Engineer: What is the target?

Analyst: It is pyrroloquinoline-quinone synthase from Actinomycetes, possibly just one domain of it. The binder is an 82-residue minibinder.

Engineer: These are the sequences.

Target: MNGFEAELRAVAEKRYHHLHPFNQRMHAGELTRDELRGWILNRFHYQRHIPVKDAFVLAKLATPELRRMWLRRIQDHDGAAPGEGGIERWLRLGEAAGLERSLLLSGEGVLPGVRLAVDGYVNLCRNGSALEAVAASLTELFAPDLMRTRIAAFERHYQWIDPDGLRYFQVRVSQGRQDSGEALALVLDWARMRADQDKAVAALAYKCDLLWSLLDAVDGAYR

Starting binder: MEEGLTPEEREARAEHERQVREFVEAMEPRIERIDDPRAVEFVEAVIEFIKENMPSGLRLAELLYAFVGEILDNKERRERRR

Here is the predicted structure of the unmutated complex.
């Protein structure tokens, strides 16, 4: 592993929200039903904006090959048809947790700190360079392990949620692995100069902090 | 920053920079009341992003102000509980 790749992994490993006390409590079975519902409701705001931030990334990619590769992320979340895709799977998680689909879709109850985190990420992808936007997506390097831990925790501790509601997490293990592998290859190829490497590391750290602040907001409001 | 900015573009940029400066000045005493140093670090990072990414910064500034308000409200709620 070269020194730049090690630096990317180290900053995310230290700052990514797998370490957040809210996630640690979730995985230990310590969240109340209200806390878990609050998280699902608020996290949906992030989930539904993934295709939006990816559209901004897509517009920055110079070749049809790169655009075809990145477009898959939008399709994975929006789906190939109504009733398919990651956004739909999250809505089904919400329903399995006892939330109304219409409530999730309305955006009612989404906290200002969650809106900040989501708008912050979308604006990074809109206003940043292609390198910065793609580097920020490298939080996905750690997401497959987080999803596997989360699935196990839900199956063990939150059996009141129908297991069919966990399909979002199950599908994201492989999708996240592919997405992060592709993104890492691009970042390593593009950032050859130290200054560009520093920008990539900073963008990834910032994205980690946006995800952390999202959980700070949820934890603060529901605890 | 490009030298080809029209007079209108320069005026709009100066207005945005003034708005951001006024926002930062209003935020400073609120930031001092935040206990969590990681939260302070994040708020300061968002401010730097706002400064660097004009003119989209106004909406993000409004949300940041509201987020800091949430932090401080939650702190007061916890302190009242002892």
């Amino acid at each position: 592993m070269n020194g730049f790749e090690a630096e990317l992994r180290a900053v995310a490993e230290k700052r990514y929200h797998h370490l957040h006390p809210f996630n640690q409590r979730m995985h230990a079975g310590e969240l109340t039903r209200d806390e878990l519902r609050g998280w699902i409701l608020n996290r949906f705001h992030y989930q539904r904006h993934i295709p939006v931030k990816d559209a901004f990334v897509l517009a920055k990619l110079a070749t049809p090959e790169l655009r075809r590769m990145w477009l898959r992320r939008i399709q994975d979340h929006d789906g190939a048809a109504p009733g398919e895709g990651g956004i739909e799977r999250w809505l089904r998680l919400g329903e399995a947790a006892g939330l109304e689909r219409s409530l999730l879709l309305s955006g009612e109850g989404v906290l200002p700190g969650v809106r900040l985190a989501v708008d912050g990420y979308v604006n990074l992808c809109r206003n940043g360079s292609a390198l910065e936007a793609v580097a920020a997506s490298l939080t996905e390097l750690f997401a497959p392990d987080l999803m596997r831990t989360r699935i196990a925790a839900f199956e063990r501790h939150y059996q009141w949620i129908d297991p069919d509601g966990l399909r979002y997490f199950q599908v994201r293990v492989s999708q996240g692995r592919q997405d992060s592998g592709e993104a890492l290859a691009l970042v390593l190829d593009w950032a050859r100069m130290r200054a560009d490497q520093d920008k990539a590391v900073a963008a990834l750290a910032y994205k980690c902090d946006l995800l952390w602040s999202l959980l700070d907001a949820v934890d603060g409001a529901y605890r | 920053m490009e030298e080809g900015l029209t007079p209108e573009e320069r005026e709009a940029r100066a207005e945005h920079e003034r708005q951001v400066r006024e926002f930062v000045e209003a935020m400073e005493p609120r930031i001092e009341r935040i206990d969590d140093p990681r939260a302070v670090e994040f708020v300061e990072a968002v401010i730097e992003f706002i400064k660097e990414n004009m003119p989209s910064g106004l909406r993000l500034a409004e949300l940041l102000y509201a987020f800091v308000g949430e932090i401080l409200d939650n702190k007061e709620r916890r302190e009242r509980r002892r």

Where do they meet?

Analyst: The binder's second and third helices and the loop between them cover a mostly helical site, spanning roughly target residues 111 to 127 and 206 to 223, plus R15. Nonpolar L116, L124 and L210 lie among charged residues such as D119, D209 and D216. All structures and outcomes here are computed predictions, not measurements.

Engineer: Taking the start as the baseline, what about F to A at position 42, E to I at 70 and R to Y at 77?

Analyst: That mutant ranks far lower, with no reliable pose. In the baseline, F42 on helix 2 rests against target L116, D209, L210 and S213, while E70 and R77 on helix 3 hydrogen-bond to the target's backbone. Alanine probably leaves a hollow, but any of the swaps could contribute.

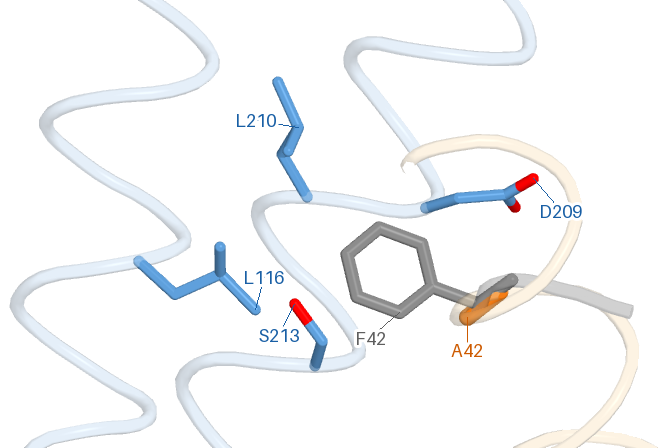
F to A at position 42, overlaid on the earlier pose near target L116, D209, L210 and S213, with the old side chain gray, the new orange and target residues blue. Throughout, dashed lines are the polar contacts of just the one model drawn; the discussion ignores those that don't recur across predictions.

Engineer: And N to D at position 74 with R to K at 81, both on helix 3?

Analyst: This is expected to be a much weaker binder, again without a dependable pose. Binder N74 lies against target G220, and R81 only grazes target R223. Aspartate may be unwelcome near backbone oxygens, though such light contacts hardly explain the drop.

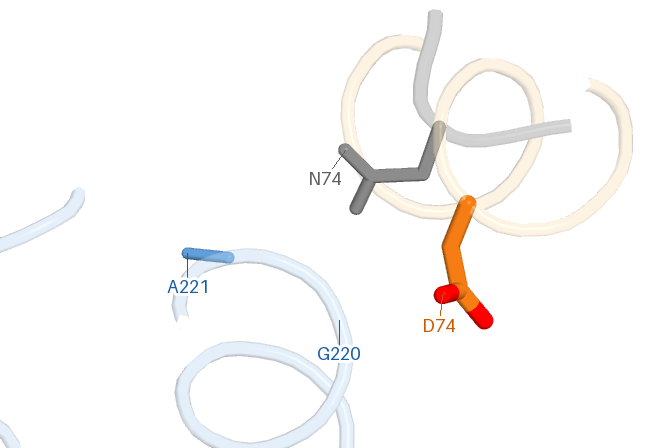
N to D at position 74, beside target G220 and A221.

Engineer: What about F to Y at position 42, A to V at 45 and L to M at 64?

Analyst: Together they are predicted to destabilize the complex greatly. Binder V45 still meets target Y206 and M64 still meets L116, but Y42 loses L116, and binder F67 loses A217. The altered shapes may spoil a snug fit.

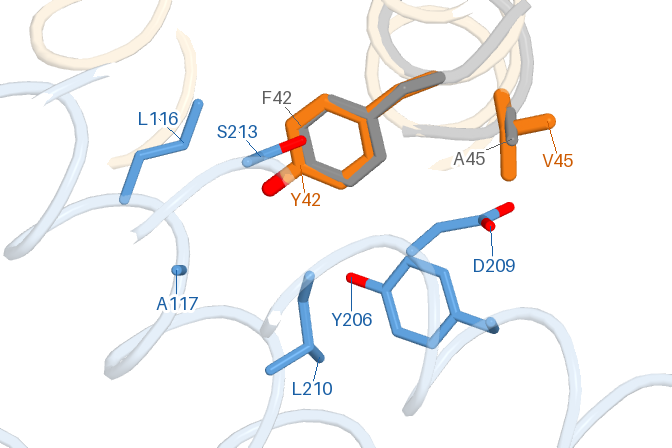
F to Y at position 42 and A to V at 45, with target L116, Y206, D209 and L210.

Engineer: Suppose helix 2 takes R to D at position 38 and F to E at 42.

Analyst: The mutant ranks far lower and has no trustworthy pose. Binder R38 normally forms a salt bridge with target D209, leans on W212 and hydrogen-bonds to the backbone of R15. Both swaps bring negative charge toward D209, so repulsion probably compounds the lost packing.

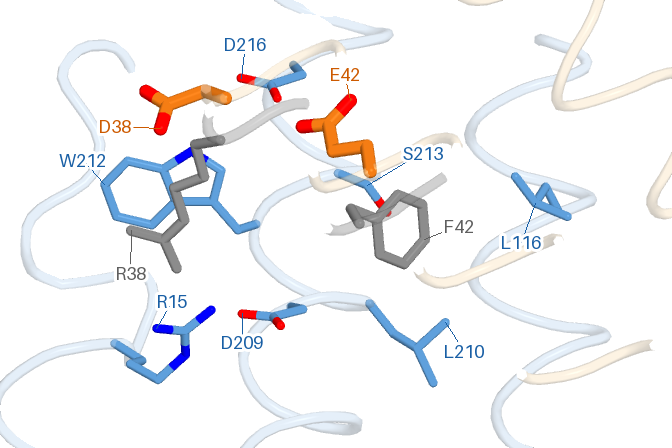
R to D at position 38 and F to E at 42, overlaid on the earlier pose near target R15, D209 and W212.

Engineer: How about A to Q at position 39 and L to Y at 63?

Analyst: These are predicted to stabilize the complex, and both enter the baseline. On helix 2, A39 has no lasting contact, whereas glutamine reaches target D216 with a hydrogen bond. On helix 3, tyrosine keeps leucine's partners, target R115, L116 and D119, perhaps covering them more broadly. Either swap could supply the gain.

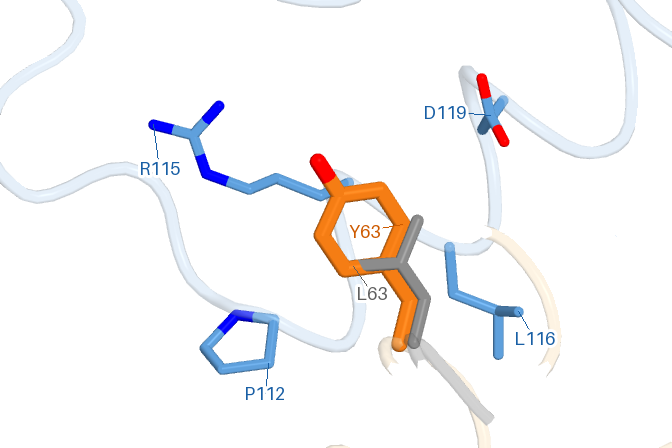
L to Y at position 63, against target R115, L116 and D119.

Engineer: What of F to Y at position 42, N to K at 53 and N to Q at 74?

Analyst: A much weaker binder is expected. Y42 keeps its packing and adds a hydrogen bond to target S213. However, K53 in the loop mostly withdraws from target N127, and Q74 lacks asparagine's bond to the G220 backbone. Binder F49 also loses Y206, and S56 its bond to N127. An added hydrogen bond need not mean a better interface.

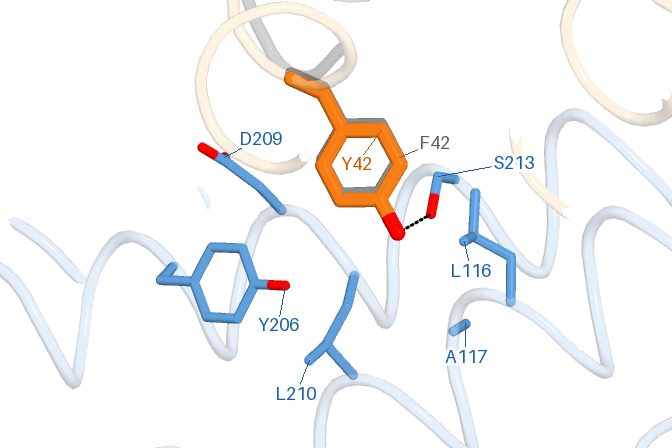
F to Y at position 42, near target L116, D209, L210 and S213.

Engineer: On helix 3, what about L to M at position 64, F to S at 67 and R to E at 81?

Analyst: This ranks lower. Binder F67 spans target G113, L116, S213 and A217, while little serine only skims the surface. M64 retains L116, and E81 gives up a faint touch on R223. Losing the ring is the likeliest cause, though it is not isolated.

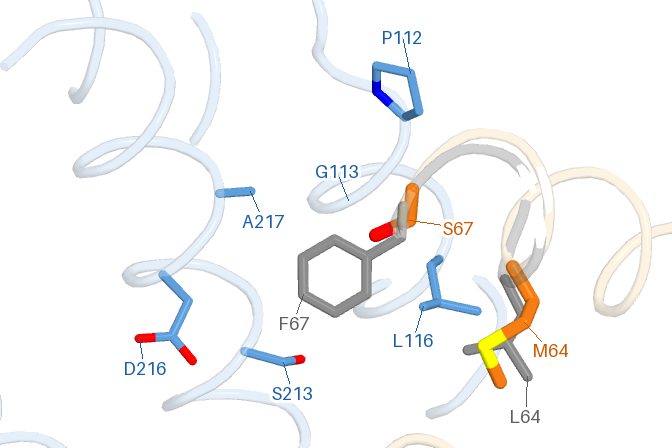
F to S at position 67 and L to M at 64, near target G113, L116, S213 and A217.

Engineer: And E to F at position 41 with L to I at 60?

Analyst: The prediction is a strongly destabilized complex. Phenylalanine on helix 2 cannot replace the salt bridge from binder E41 to target R15. On helix 3, isoleucine, which branches nearer the backbone, only brushes target L116 and D119, where leucine sits firmly. Binder F49 also leaves L124 and Y206.

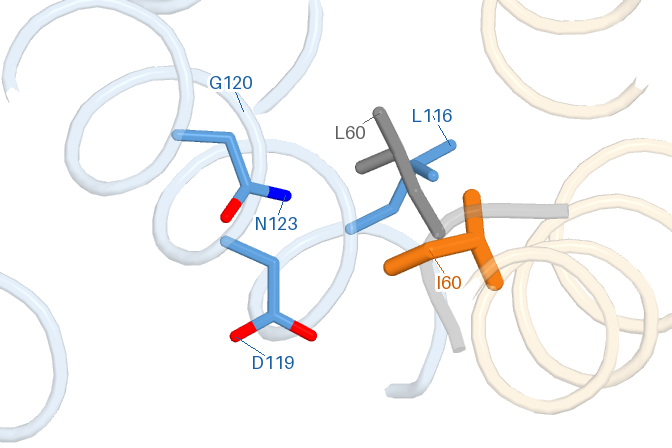
L to I at position 60, beside target L116, D119 and N123.

Engineer: What follows from L to S at position 60, E to L at 70 and R to G at 78?

Analyst: The mutant ranks far lower, and its pose is uncertain. Binder L60 covers target L116 and D119, E70 rests on P112, and R78 has no stable partner. Serine probably leaves a gap, and glycine may loosen helix 3.

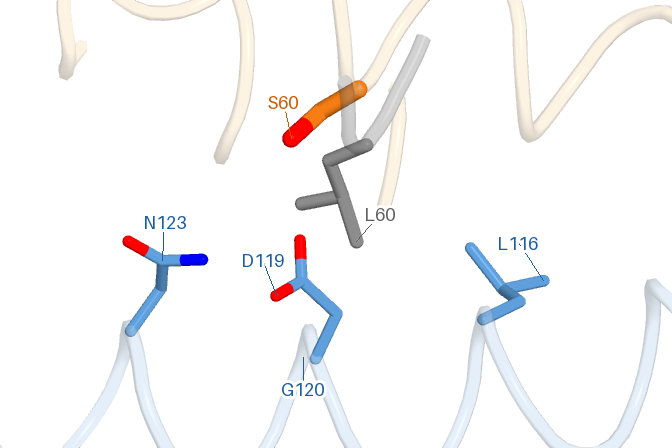
L to S at position 60, overlaid on the earlier pose near target L116 and D119.

Engineer: How about A to E at position 26 and P to E at 55?

Analyst: It ranks about level, so the baseline stays. Position 26 on helix 1 makes no steady contact either way. In the loop, E55 comes just within reach of target R126 and N127, which proline does not engage, apparently too lightly to matter.

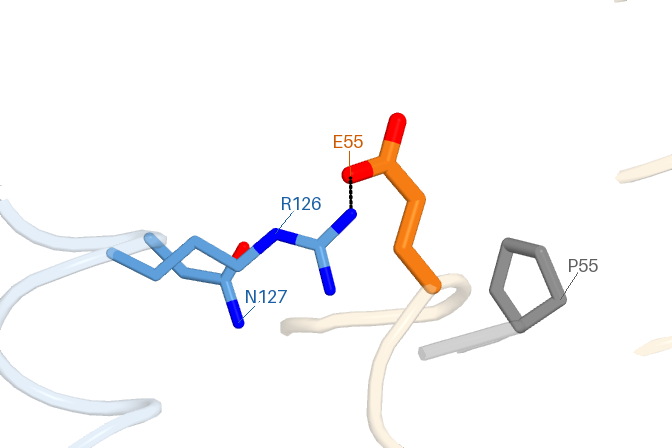
P to E at position 55, near target R126 and N127.

Engineer: And R to V at position 38 with N to S at 53?

Analyst: Expect a far weaker binder. Both shorter side chains lose hold of the target: R15, D209 and W212 for position 38, and N127 for position 53. The salt bridge from binder E41 to R15 goes too, suggesting that arginine helps organize this corner.

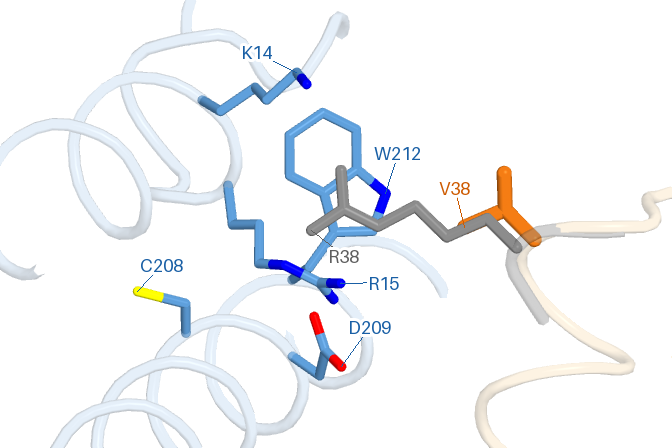
R to V at position 38, near target R15, D209 and W212.

Engineer: What about A to E at position 26, P to E at 55 and S to G at 56?

Analyst: This mutant ranks higher and becomes the baseline. Glycine gives up serine's hydrogen bond to target N127, but binder E55 now settles against R126 and makes a backbone hydrogen bond with N127. E26 still has no partner. Since the two glutamates alone change little, glycine makes the difference in this combination, perhaps by letting the loop bend closer.

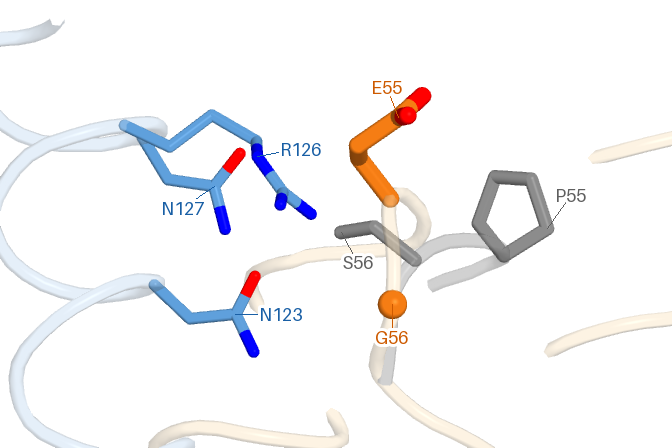
S to G at position 56 and P to E at 55, with target N123, R126 and N127.

Engineer: Consider R to W at position 38 and N to T at 53.

Analyst: They are predicted to destabilize the complex severely. T53 still meets target N127. Tryptophan lies against target D209, W212 and S213, but lacks arginine's salt bridge and backbone bond, and binder Q39 loses its bond to D216. Bulk seems a poor substitute for charge here.

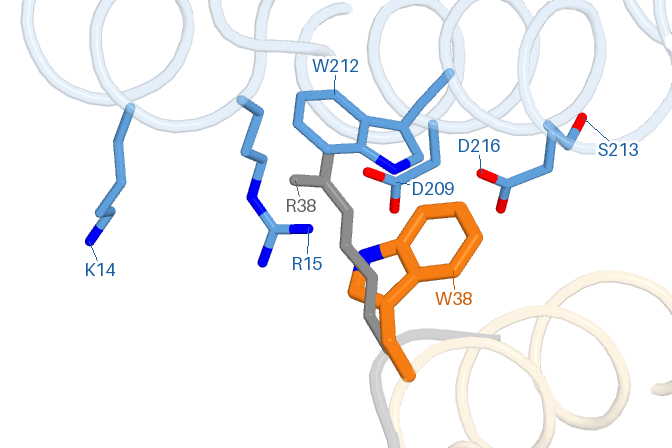
R to W at position 38, against target D209, W212 and S213.

Engineer: And F to K at position 42 with Y to F at 63?

Analyst: That ranks far lower. F63 keeps tyrosine's partners. K42 gains a salt bridge to target D209 but abandons L116, L210 and S213, and binder R38 loses its bond to the R15 backbone. The ion pair probably cannot repay the lost nonpolar packing.

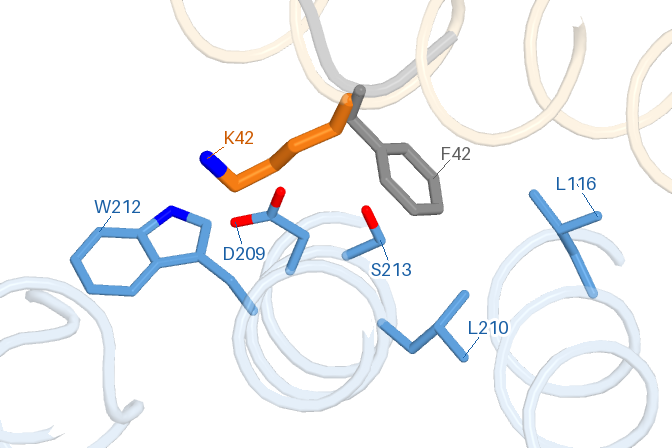
F to K at position 42, near target L116, D209, L210 and W212.

Engineer: What about F to Y at position 49 and E to Q at 70?

Analyst: The expected result is a weaker binder. On helix 2, Y49 hydrogen-bonds to target N127 and the N123 backbone, but leaves L124 and Y206. Q70 moves from target P112 and G113 to A217, and binder N74 loses its bond to G220. The new polar contacts seem worth less than those they displace.

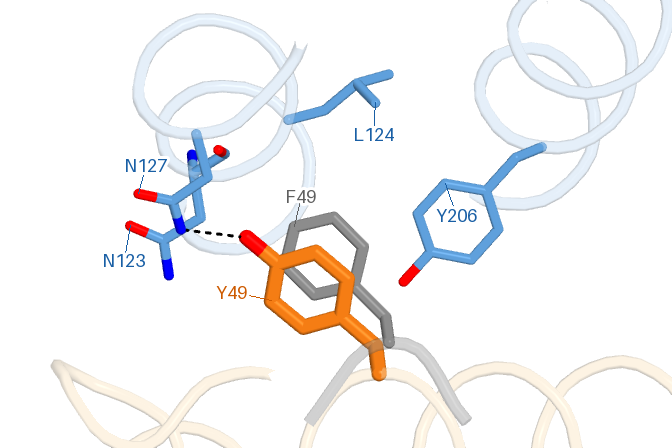
F to Y at position 49, with target N123, L124, N127 and Y206.

Engineer: How do E to R at position 28 and G to A at 57 fare?

Analyst: They are predicted to stabilize the complex, and both join the baseline. Neither position, on helices 1 and 3 respectively, steadily touches the target before or after, so contacts do not explain it. Alanine favors helices more than glycine does and may firm up the binder.

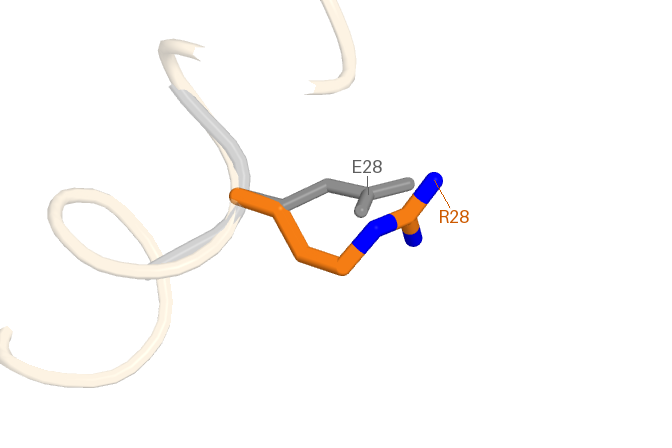
E to R at position 28, with no target residue near enough to draw.

Engineer: And L to R at position 64 with A to D at 66?

Analyst: The mutant ranks far lower. These helix 3 positions lose target L116 and P112 respectively, the pose shifts, and binder F42 and F49 lose L116 and L124. Charges probably cannot be accommodated against these nonpolar surfaces.

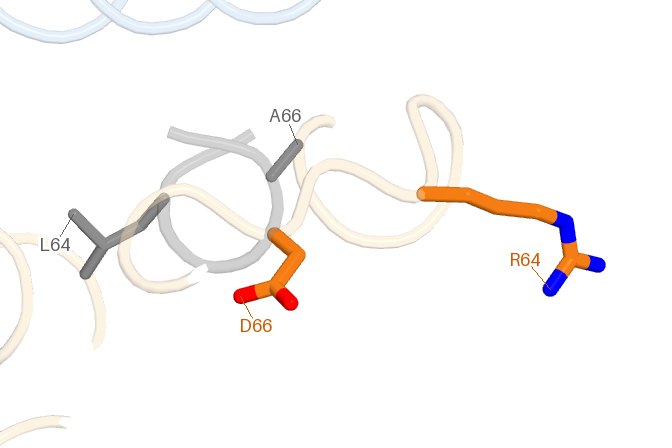
L to R at position 64 and A to D at 66, with the old binder overlaid on the new pose and no target residue near enough to draw.

Engineer: What about Q to L at position 39, E to K at 55 and N to V at 74?

Analyst: This is expected to be a weaker binder. L39 loses target D216. K55 keeps the backbone bond with N127, but not the salt bridge that E55 makes with target R126 in this baseline. V74 still touches G220, yet both it and binder R77 lack their bonds to that backbone. Each swap removes a polar link, so all may contribute.

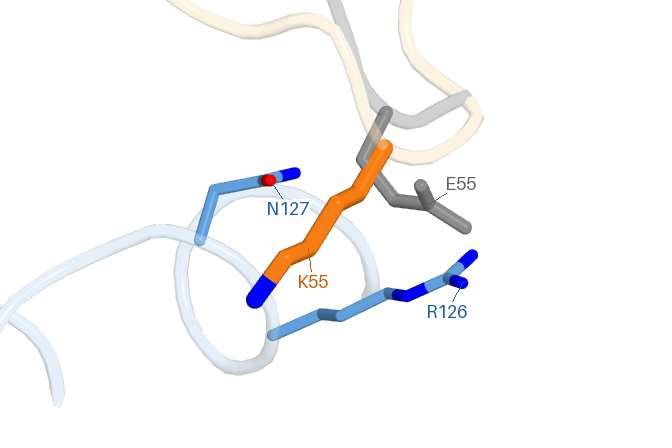
E to K at position 55, beside target R126 and N127.

Engineer: Which design is best overall?

Analyst: The current baseline, which ranks far higher than the start and has a confidently predicted interface. It carries E26, R28, Q39, E55, G56, A57 and Y63.

Final binder: MEEGLTPEEREARAEHERQVREFVEEMRPRIERIDDPRQVEFVEAVIEFIKENMEGALRLAEYLYAFVGEILDNKERRERRR

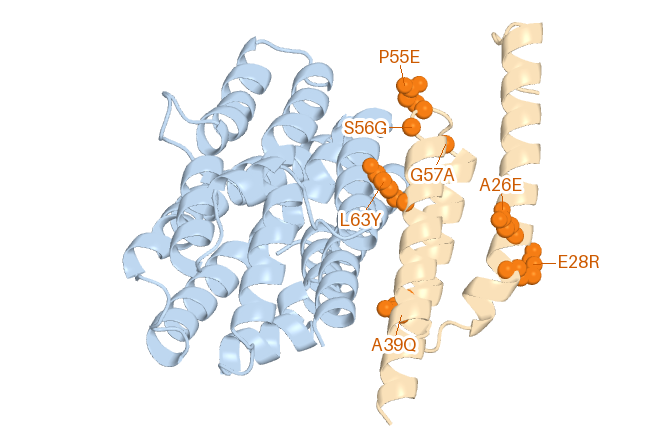
The whole final complex, with the target pale blue, the binder pale orange and side chains that differ from the start as orange spheres.

Engineer: So what does this target want from a binder?

Analyst: The predictions favor a close-fitting nonpolar center, though most swaps come in groups, so individual roles are inferred. Binder F42, L60, Y63, L64 and F67 surround target L116, F49 covers L124 and Y206, and small alanines at 45 and 66 meet Y206 and P112.

Around that, they favor matched polar partners: binder R38 for target D209, E41 for R15, Q39 for D216, N53 for N127, and E55 for R126, helped by glycine at 56. Binder E70, N74 and R77 bond to the target's backbone.

They disfavor shrinking or charging the center, replacing arginine at 38, and trading phenylalanine for tyrosine at 42 or 49, even when that adds a hydrogen bond.